Nanobody changes against Blastocystis prefoldin subunit 4

The target was prefoldin subunit 4 from Blastocystis: MSQINLDSLIMTVEEKDLFTRYNYLNEELKDINNSIEQIKKHSQLLSDALEESMLAEDEEGNLMLSCGSIFVQMGFDSVEERLSKMSEDAQKEQDKLEEERNEKQTELEEIKKKLYARFGDLVVLG

The starting nanobody, numbered sequentially, was: EVQLVESGGGLVQPGGSLRLSCTASGMIFDILIMGWYRQAPGNQRELAATIRSDGRPRYADSVKGRFTISRDKNTVYLQMNSLKPEDTAVYYCHLVQKDRRGSLGKYWGQGTQVTVSS

Predicted complex (target, then binder):
Amino acid sequence: MSQINLDSLIMTVEEKDLFTRYNYLNEELKDINNSIEQIKKHSQLLSDALEESMLAEDEEGNLMLSCGSIFVQMGFDSVEERLSKMSEDAQKEQDKLEEERNEKQTELEEIKKKLYARFGDLVVLG
Amino acid sequence: EVQLVESGGGLVQPGGSLRLSCTASGMIFDILIMGWYRQAPGNQRELAATIRSDGRPRYADSVKGRFTISRDKNTVYLQMNSLKPEDTAVYYCHLVQKDRRGSLGKYWGQGTQVTVSS
Repeated sequence: MSQINLDSLIMTVEEKDLFTRYNYLNEELKDINNSIEQIKKHSQLLSDALEESMLAEDEEGNLMLSCGSIFVQMGFDSVEERLSKMSEDAQKEQDKLEEERNEKQTELEEIKKKLYARFGDLVVLG
Repeated sequence: EVQLVESGGGLVQPGGSLRLSCTASGMIFDILIMGWYRQAPGNQRELAATIRSDGRPRYADSVKGRFTISRDKNTVYLQMNSLKPEDTAVYYCHLVQKDRRGSLGKYWGQGTQVTVSS
């Protein structure tokens, strides 16, 4: 968040609203970026689990039966299918968050242009 | 669509070497596993070697120490040394990826014949 020196400025209501909106968007973008990072970590864990599921299917299917894990082998495609669906859902959520971020970033850049046009080097924006 | 193009199969004498390669093309997004499976006549298809996204290889017990799998981007290689008649099979390239929508996609090549015979 950039610092703004307002000690010697008289601002219109519109200009004050722009600074307020700018600050609000920055906080929302911070939250969205955190959410995107968390969903990316989740997606990676799902990819790792899918890799493990594929290797277990190829090697240990018969061992799971012998250890009384008939449910695991019988649900082997269903475990993989569930992980794949969870991975799809995670990707959809990531796409939604990234689209929302892009919209807000675009508005932020428009506000930055207006503030720089009005105040020049009196403001430091990020 | 994903296409797998294999090469490197052939006829070799026992103790010889072959190098298989397989290049994936088309709609490649996030490769999870690439590798090689093989199928001898009358048998089920079995794993020979796979390599994970982080580079960790995995080998069937029957080929450990003789086969080496490696990957460079969308191309997987299988270096087969000290070949035995028991290695005679059709070798299939295999790819598992997470596609654009996050869904699991599994793909097979057409196979390349490896024959080890005196």

All structures and binding effects were computed rather than measured.

1. The first mutant was R101I/G102E/S103V/L104A, in CDR3. Originally, R101 grazed the target, the G102 backbone and S103 hydrogen-bonded to target S87 and E88 respectively, and L104 lay against target L50, M54 and E80. Predicted affinity fell far below that of the parent sequence, which was kept. No reliable pose emerged; shortening L104 may have removed useful hydrophobic contact.

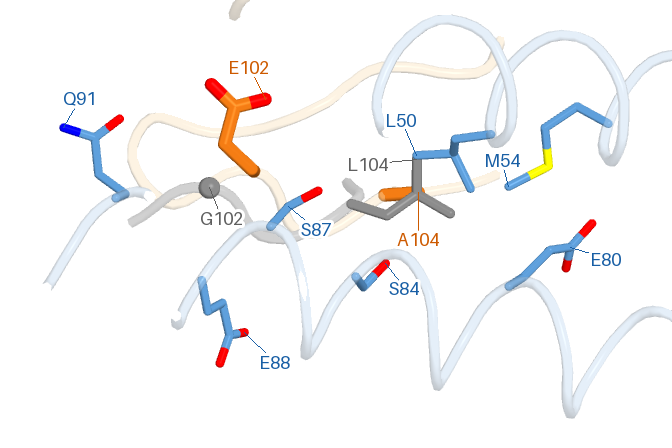
L104A and G102E near target L50, M54 and S87, with old side chains gray, new ones orange and target residues blue. Throughout, dashed lines are the polar contacts of just the one model drawn; the text counts only contacts that most of the models share.

2. R52Y replaced a CDR2 arginine that touched target E51 and L55 and formed salt bridges with E51 and E52. Had it gone ahead, it would have roughly matched the parent sequence in predicted binding. Tyrosine still touched E51 and L55, suggesting that the salt bridges were dispensable. The parent sequence stayed.

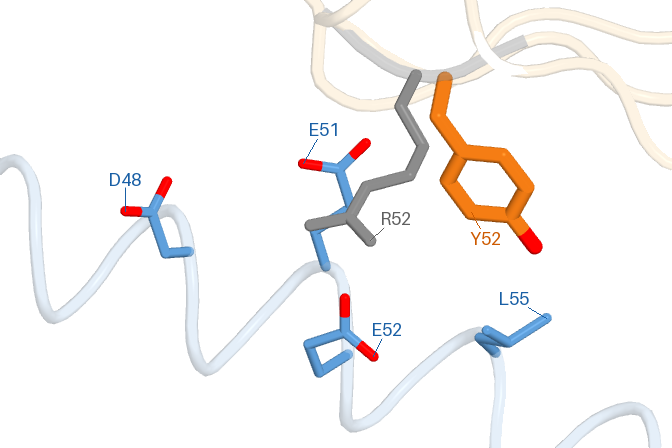
R52Y beside target E51, E52 and L55.

3. Next came L32E/R58K/G102D/L104Y. Besides the CDR3 contacts, this involved L32, resting on target L50 and E51, and R58, which hydrogen-bonded to the target's L55 backbone and paired with E59. Here the changes sharply lowered predicted binding and were dropped. The binder could not be placed confidently; perhaps the acidic target repelled the added carboxylates.

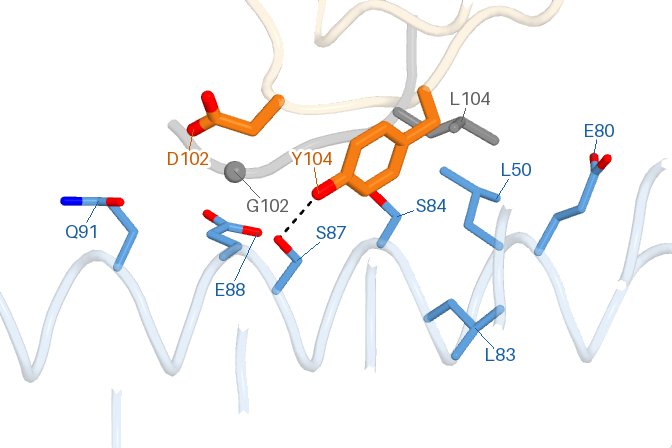
L104Y and G102D near target L50, S87 and E88.

4. L32Y/S53R/D99N/L104R altered both leucines, along with S53, hydrogen-bonded to target E51, and D99, which had no lasting contact. Computed affinity was greatly diminished versus the parent sequence, which stood. The pose was uncertain, although arginine plausibly suited the nonpolar target L50 and M54 poorly.

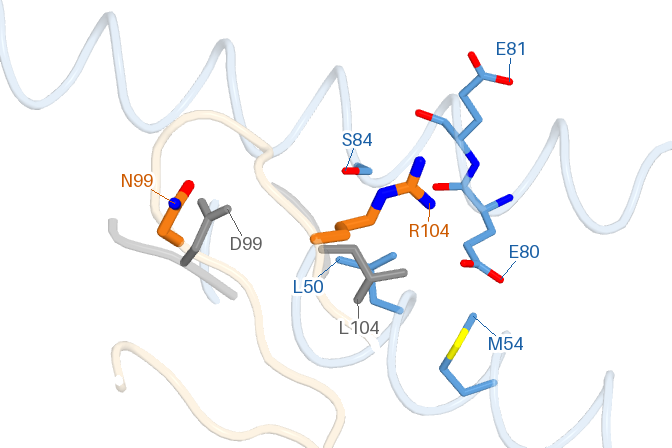
L104R and D99N, overlaid on the parent pose, with target L50, M54 and E80.

5. L32I/T50N/R101E/L104P changed the same leucines, plus T50, which brushed target L55, and R101, which skimmed target S87, E88 and Q91. Had this mutant been adopted, the parent sequence would have been much the better predicted binder. No dependable pose resulted. Proline lacks an amide hydrogen and might have disrupted the backbone bond from binder position 104 to target S84.

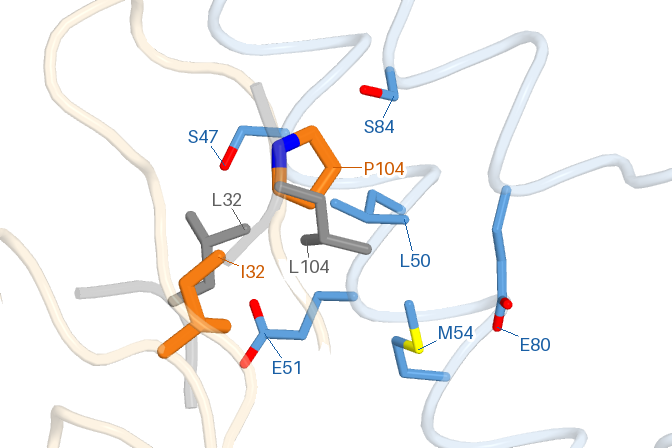
L104P and L32I near target L50, E51 and S84.

6. G102F changed only the glycine whose backbone bonded to target S87. Here the change lowered modelled binding steeply and was discarded. With no trustworthy pose, one could only infer that the ring lacked room or that the loop needed glycine's flexibility.

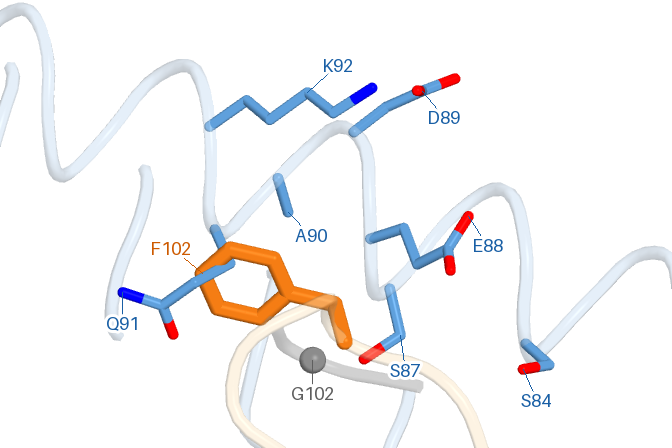
G102F, overlaid on the parent pose, near target S87, E88 and Q91.

7. G102R put a flexible, positive side chain at that same contact with target S87. Predicted affinity dropped far below the parent sequence's, so glycine stayed. Placement was again uncertain. Similar losses with aromatic and charged residues pointed toward size or backbone shape as the constraint.

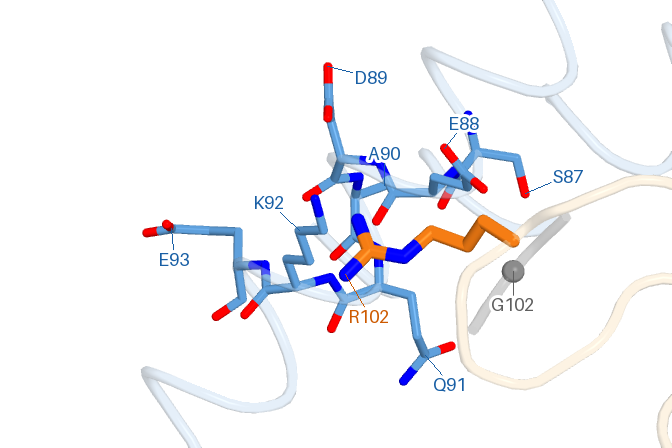
G102R, overlaid on the parent pose, near target S87, E88 and Q91.

8. L32A/I33L/R52Y/L104Y revisited three contacts and added I33, which sat against target E51 and M54. Had it gone ahead, predicted binding would have been far weaker than with the parent sequence. No convincing pose explained the loss, though R52Y alone had been tolerated, casting suspicion on the other changes or their combination.

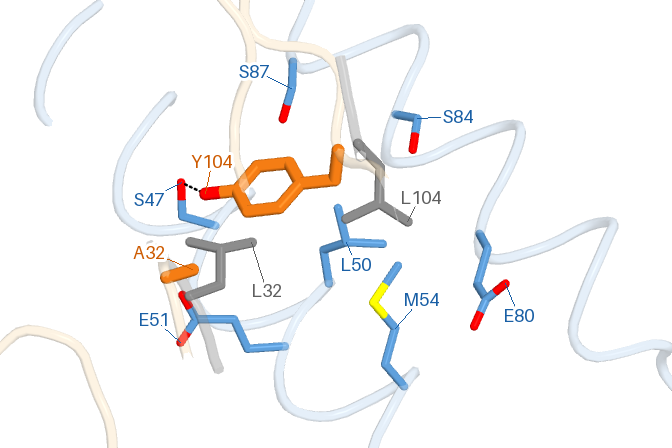
L104Y and L32A near target L50, E51 and M54.

9. L32A alone shortened the CDR1 leucine lying on target L50 and E51. Here the change raised predicted binding, and this mutant became the parent sequence. The binder shifted, leaving A32 just brushing target Q44 and S47. Framework Y37 gained a hydrogen bond to target E51 and contact with M54 and L55, while binder R52 lost its salt bridges to E51 and E52, and binder S53 its bond to E51. The benefit probably came from repositioning in this background, since alanine itself touched little.

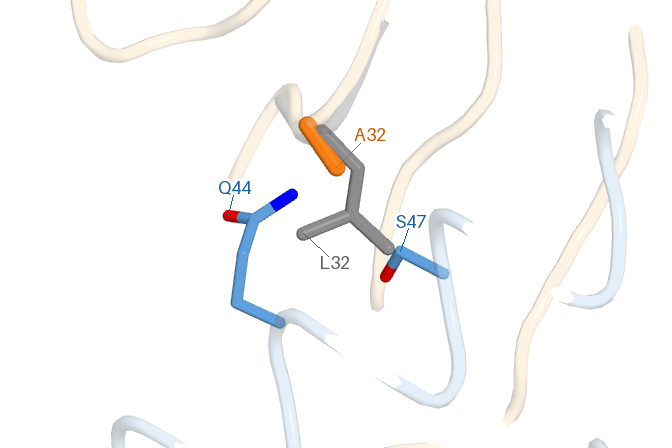
L32A near target Q44 and S47, with the old binder overlaid on the new pose.

10. A32G/S53Y/S103Y/K106F changed three residues now in only glancing contact, plus K106, which lay along target L50 and M54 and paired with E80. Expected affinity was much diminished, and the parent sequence remained. The mutant had no clear pose, so contacts could not explain the loss.

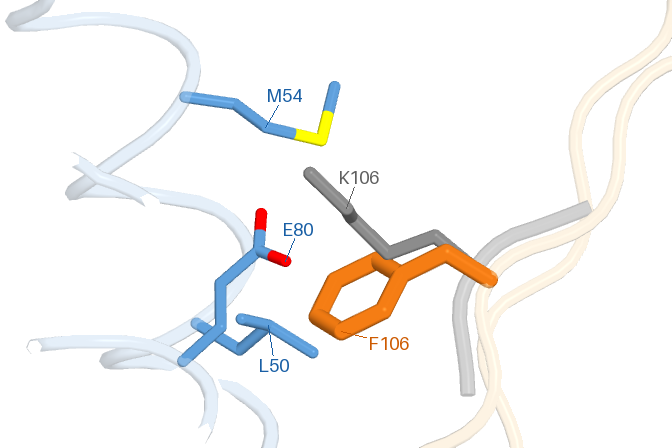
K106F, overlaid on the parent pose, near target L50, M54 and E80.

11. R101D/S103G/L104R/K106R altered two lightly engaged residues, that same lysine, and L104, now nestled among target L46, S47, L50, L83, S84 and S87. Here the changes greatly lowered computed binding and were set aside. The pose was unresolved; burying arginine's charge among the target's leucines was one plausible cost.

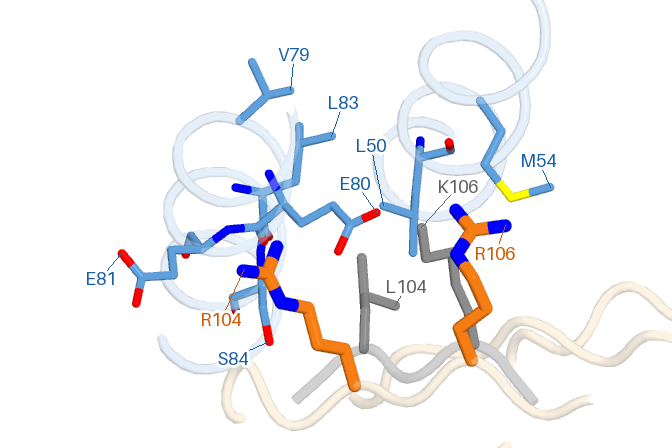
L104R and K106R, overlaid on the parent pose, near target L50, E80 and L83.

12. Before R52K/V96Y/S103G/L104F, R52 paired with target D48, V96 grazed target L50 and E51, S103 skimmed target S84 and E88, and L104 occupied its leucine-lined patch. With these changes, the parent sequence was predicted to be outperformed, and the mutant replaced it. K52 formed salt bridges with target D48 and E51, while G103 remained peripheral. Y96 pressed against target L50, M54 and E80 and hydrogen-bonded to E80. F104 kept most of leucine's contacts, including the backbone bond to target S84. The rings likely covered the hydrophobic surface better, though no change was isolated.

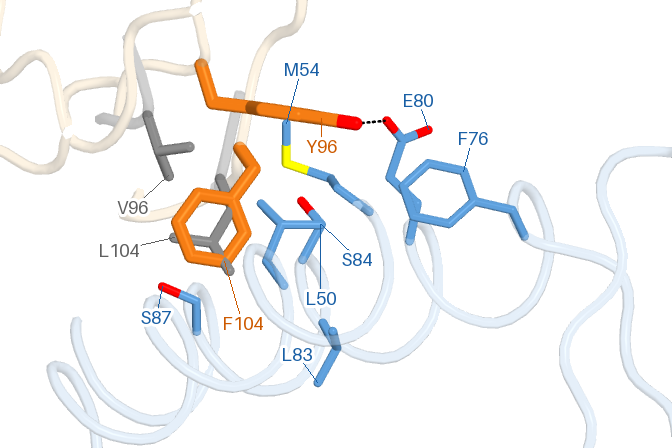
L104F and V96Y near target L50, M54, E80 and L83.

13. R58I/Y59L/K98S/F104W changed that phenylalanine, the marginal contacts Y59 and K98, and R58, now touching target L55 and salt-bridged to E51 and E52. Predicted affinity fell far short of the parent sequence, which was retained. No pose was credible. Lost charge pairing or an oversized tryptophan could have contributed.

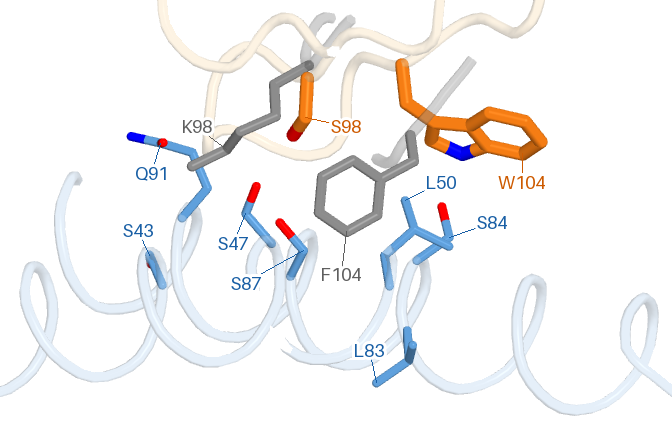
F104W and K98S, overlaid on the parent pose, near target S43, L50 and S87.

14. Before A32L/K52A/G103S/K106E, A32 and G103 scarcely reached the target, K52 paired with target D48 and E51, and K106 with target E80. With these changes, the parent sequence was surpassed in modelled binding, and all were carried forward. L32 met target S47 and E51, A52 touched E51, S103 hydrogen-bonded to target E88, and E106 made no persistent contact. Binder S53 gained hydrogen bonds to target E51, and binder R56 a salt bridge to target E52. Together these gains may have outweighed the lost lysine pairings, and leucine's return suggested that the preference at position 32 depended on its neighbours.

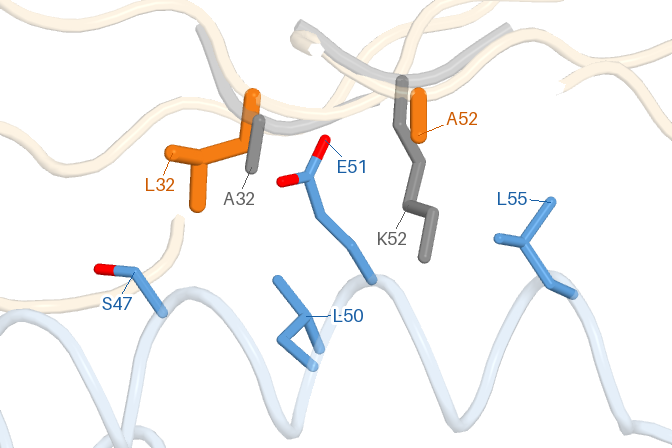
K52A and A32L near target S47, E51 and L55, with the old binder overlaid on the new pose.

15. R58Q replaced an arginine that now hydrogen-bonded to the backbone of target M54 and E57 and leaned on L55 and E57. Here the change lowered predicted binding drastically and was not kept. No firm pose emerged; shorter, neutral glutamine probably could not reproduce arginine's hold on that backbone.

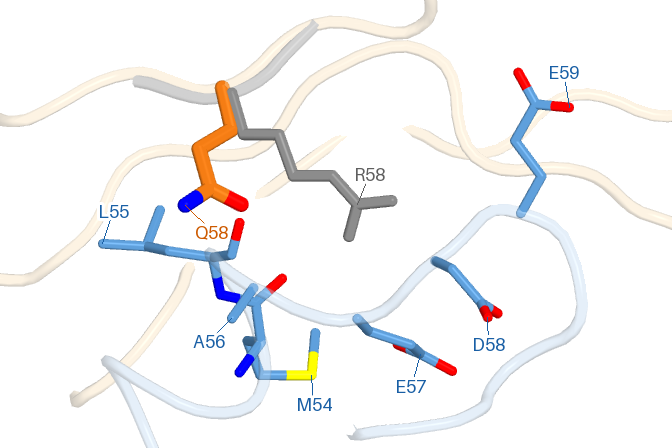
R58Q, overlaid on the parent pose, near target M54, L55 and E57.

The best design overall was mutant 14: EVQLVESGGGLVQPGGSLRLSCTASGMIFDILIMGWYRQAPGNQRELAATIASDGRPRYADSVKGRFTISRDKNTVYLQMNSLKPEDTAVYYCHLYQKDRRGSFGEYWGQGTQVTVSS

It differed from the start by R52A/V96Y/L104F/K106E and was predicted to bind far better, with moderate confidence in its interface.

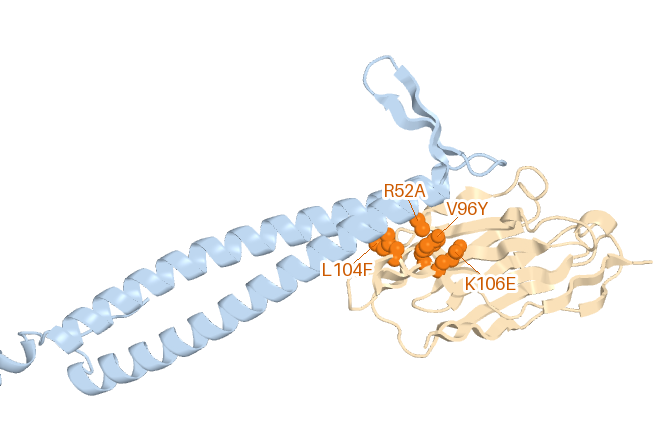
The final complex, with the target pale blue, the binder pale orange and side chains differing from the start as orange spheres.

For this target, the predictions favored hydrophobic cover of the helices: binder Y96 against target L50, M54 and F76, F104 against target L46, L50 and L83, and I33 against target M54 and L55. Around that core they favored polar contacts, with binder S53 bonding to target E51, R56 to target E52, and R101 and S103 to target E88. Single changes most clearly supported keeping arginine at binder position 58 and glycine at 102, whereas salt bridges from 52 and 106 appeared dispensable. The predictions argued against bulk at 102 and glutamine at 58 and, less certainly because other changes came with them, against alanine, proline, arginine, tyrosine or tryptophan at 104.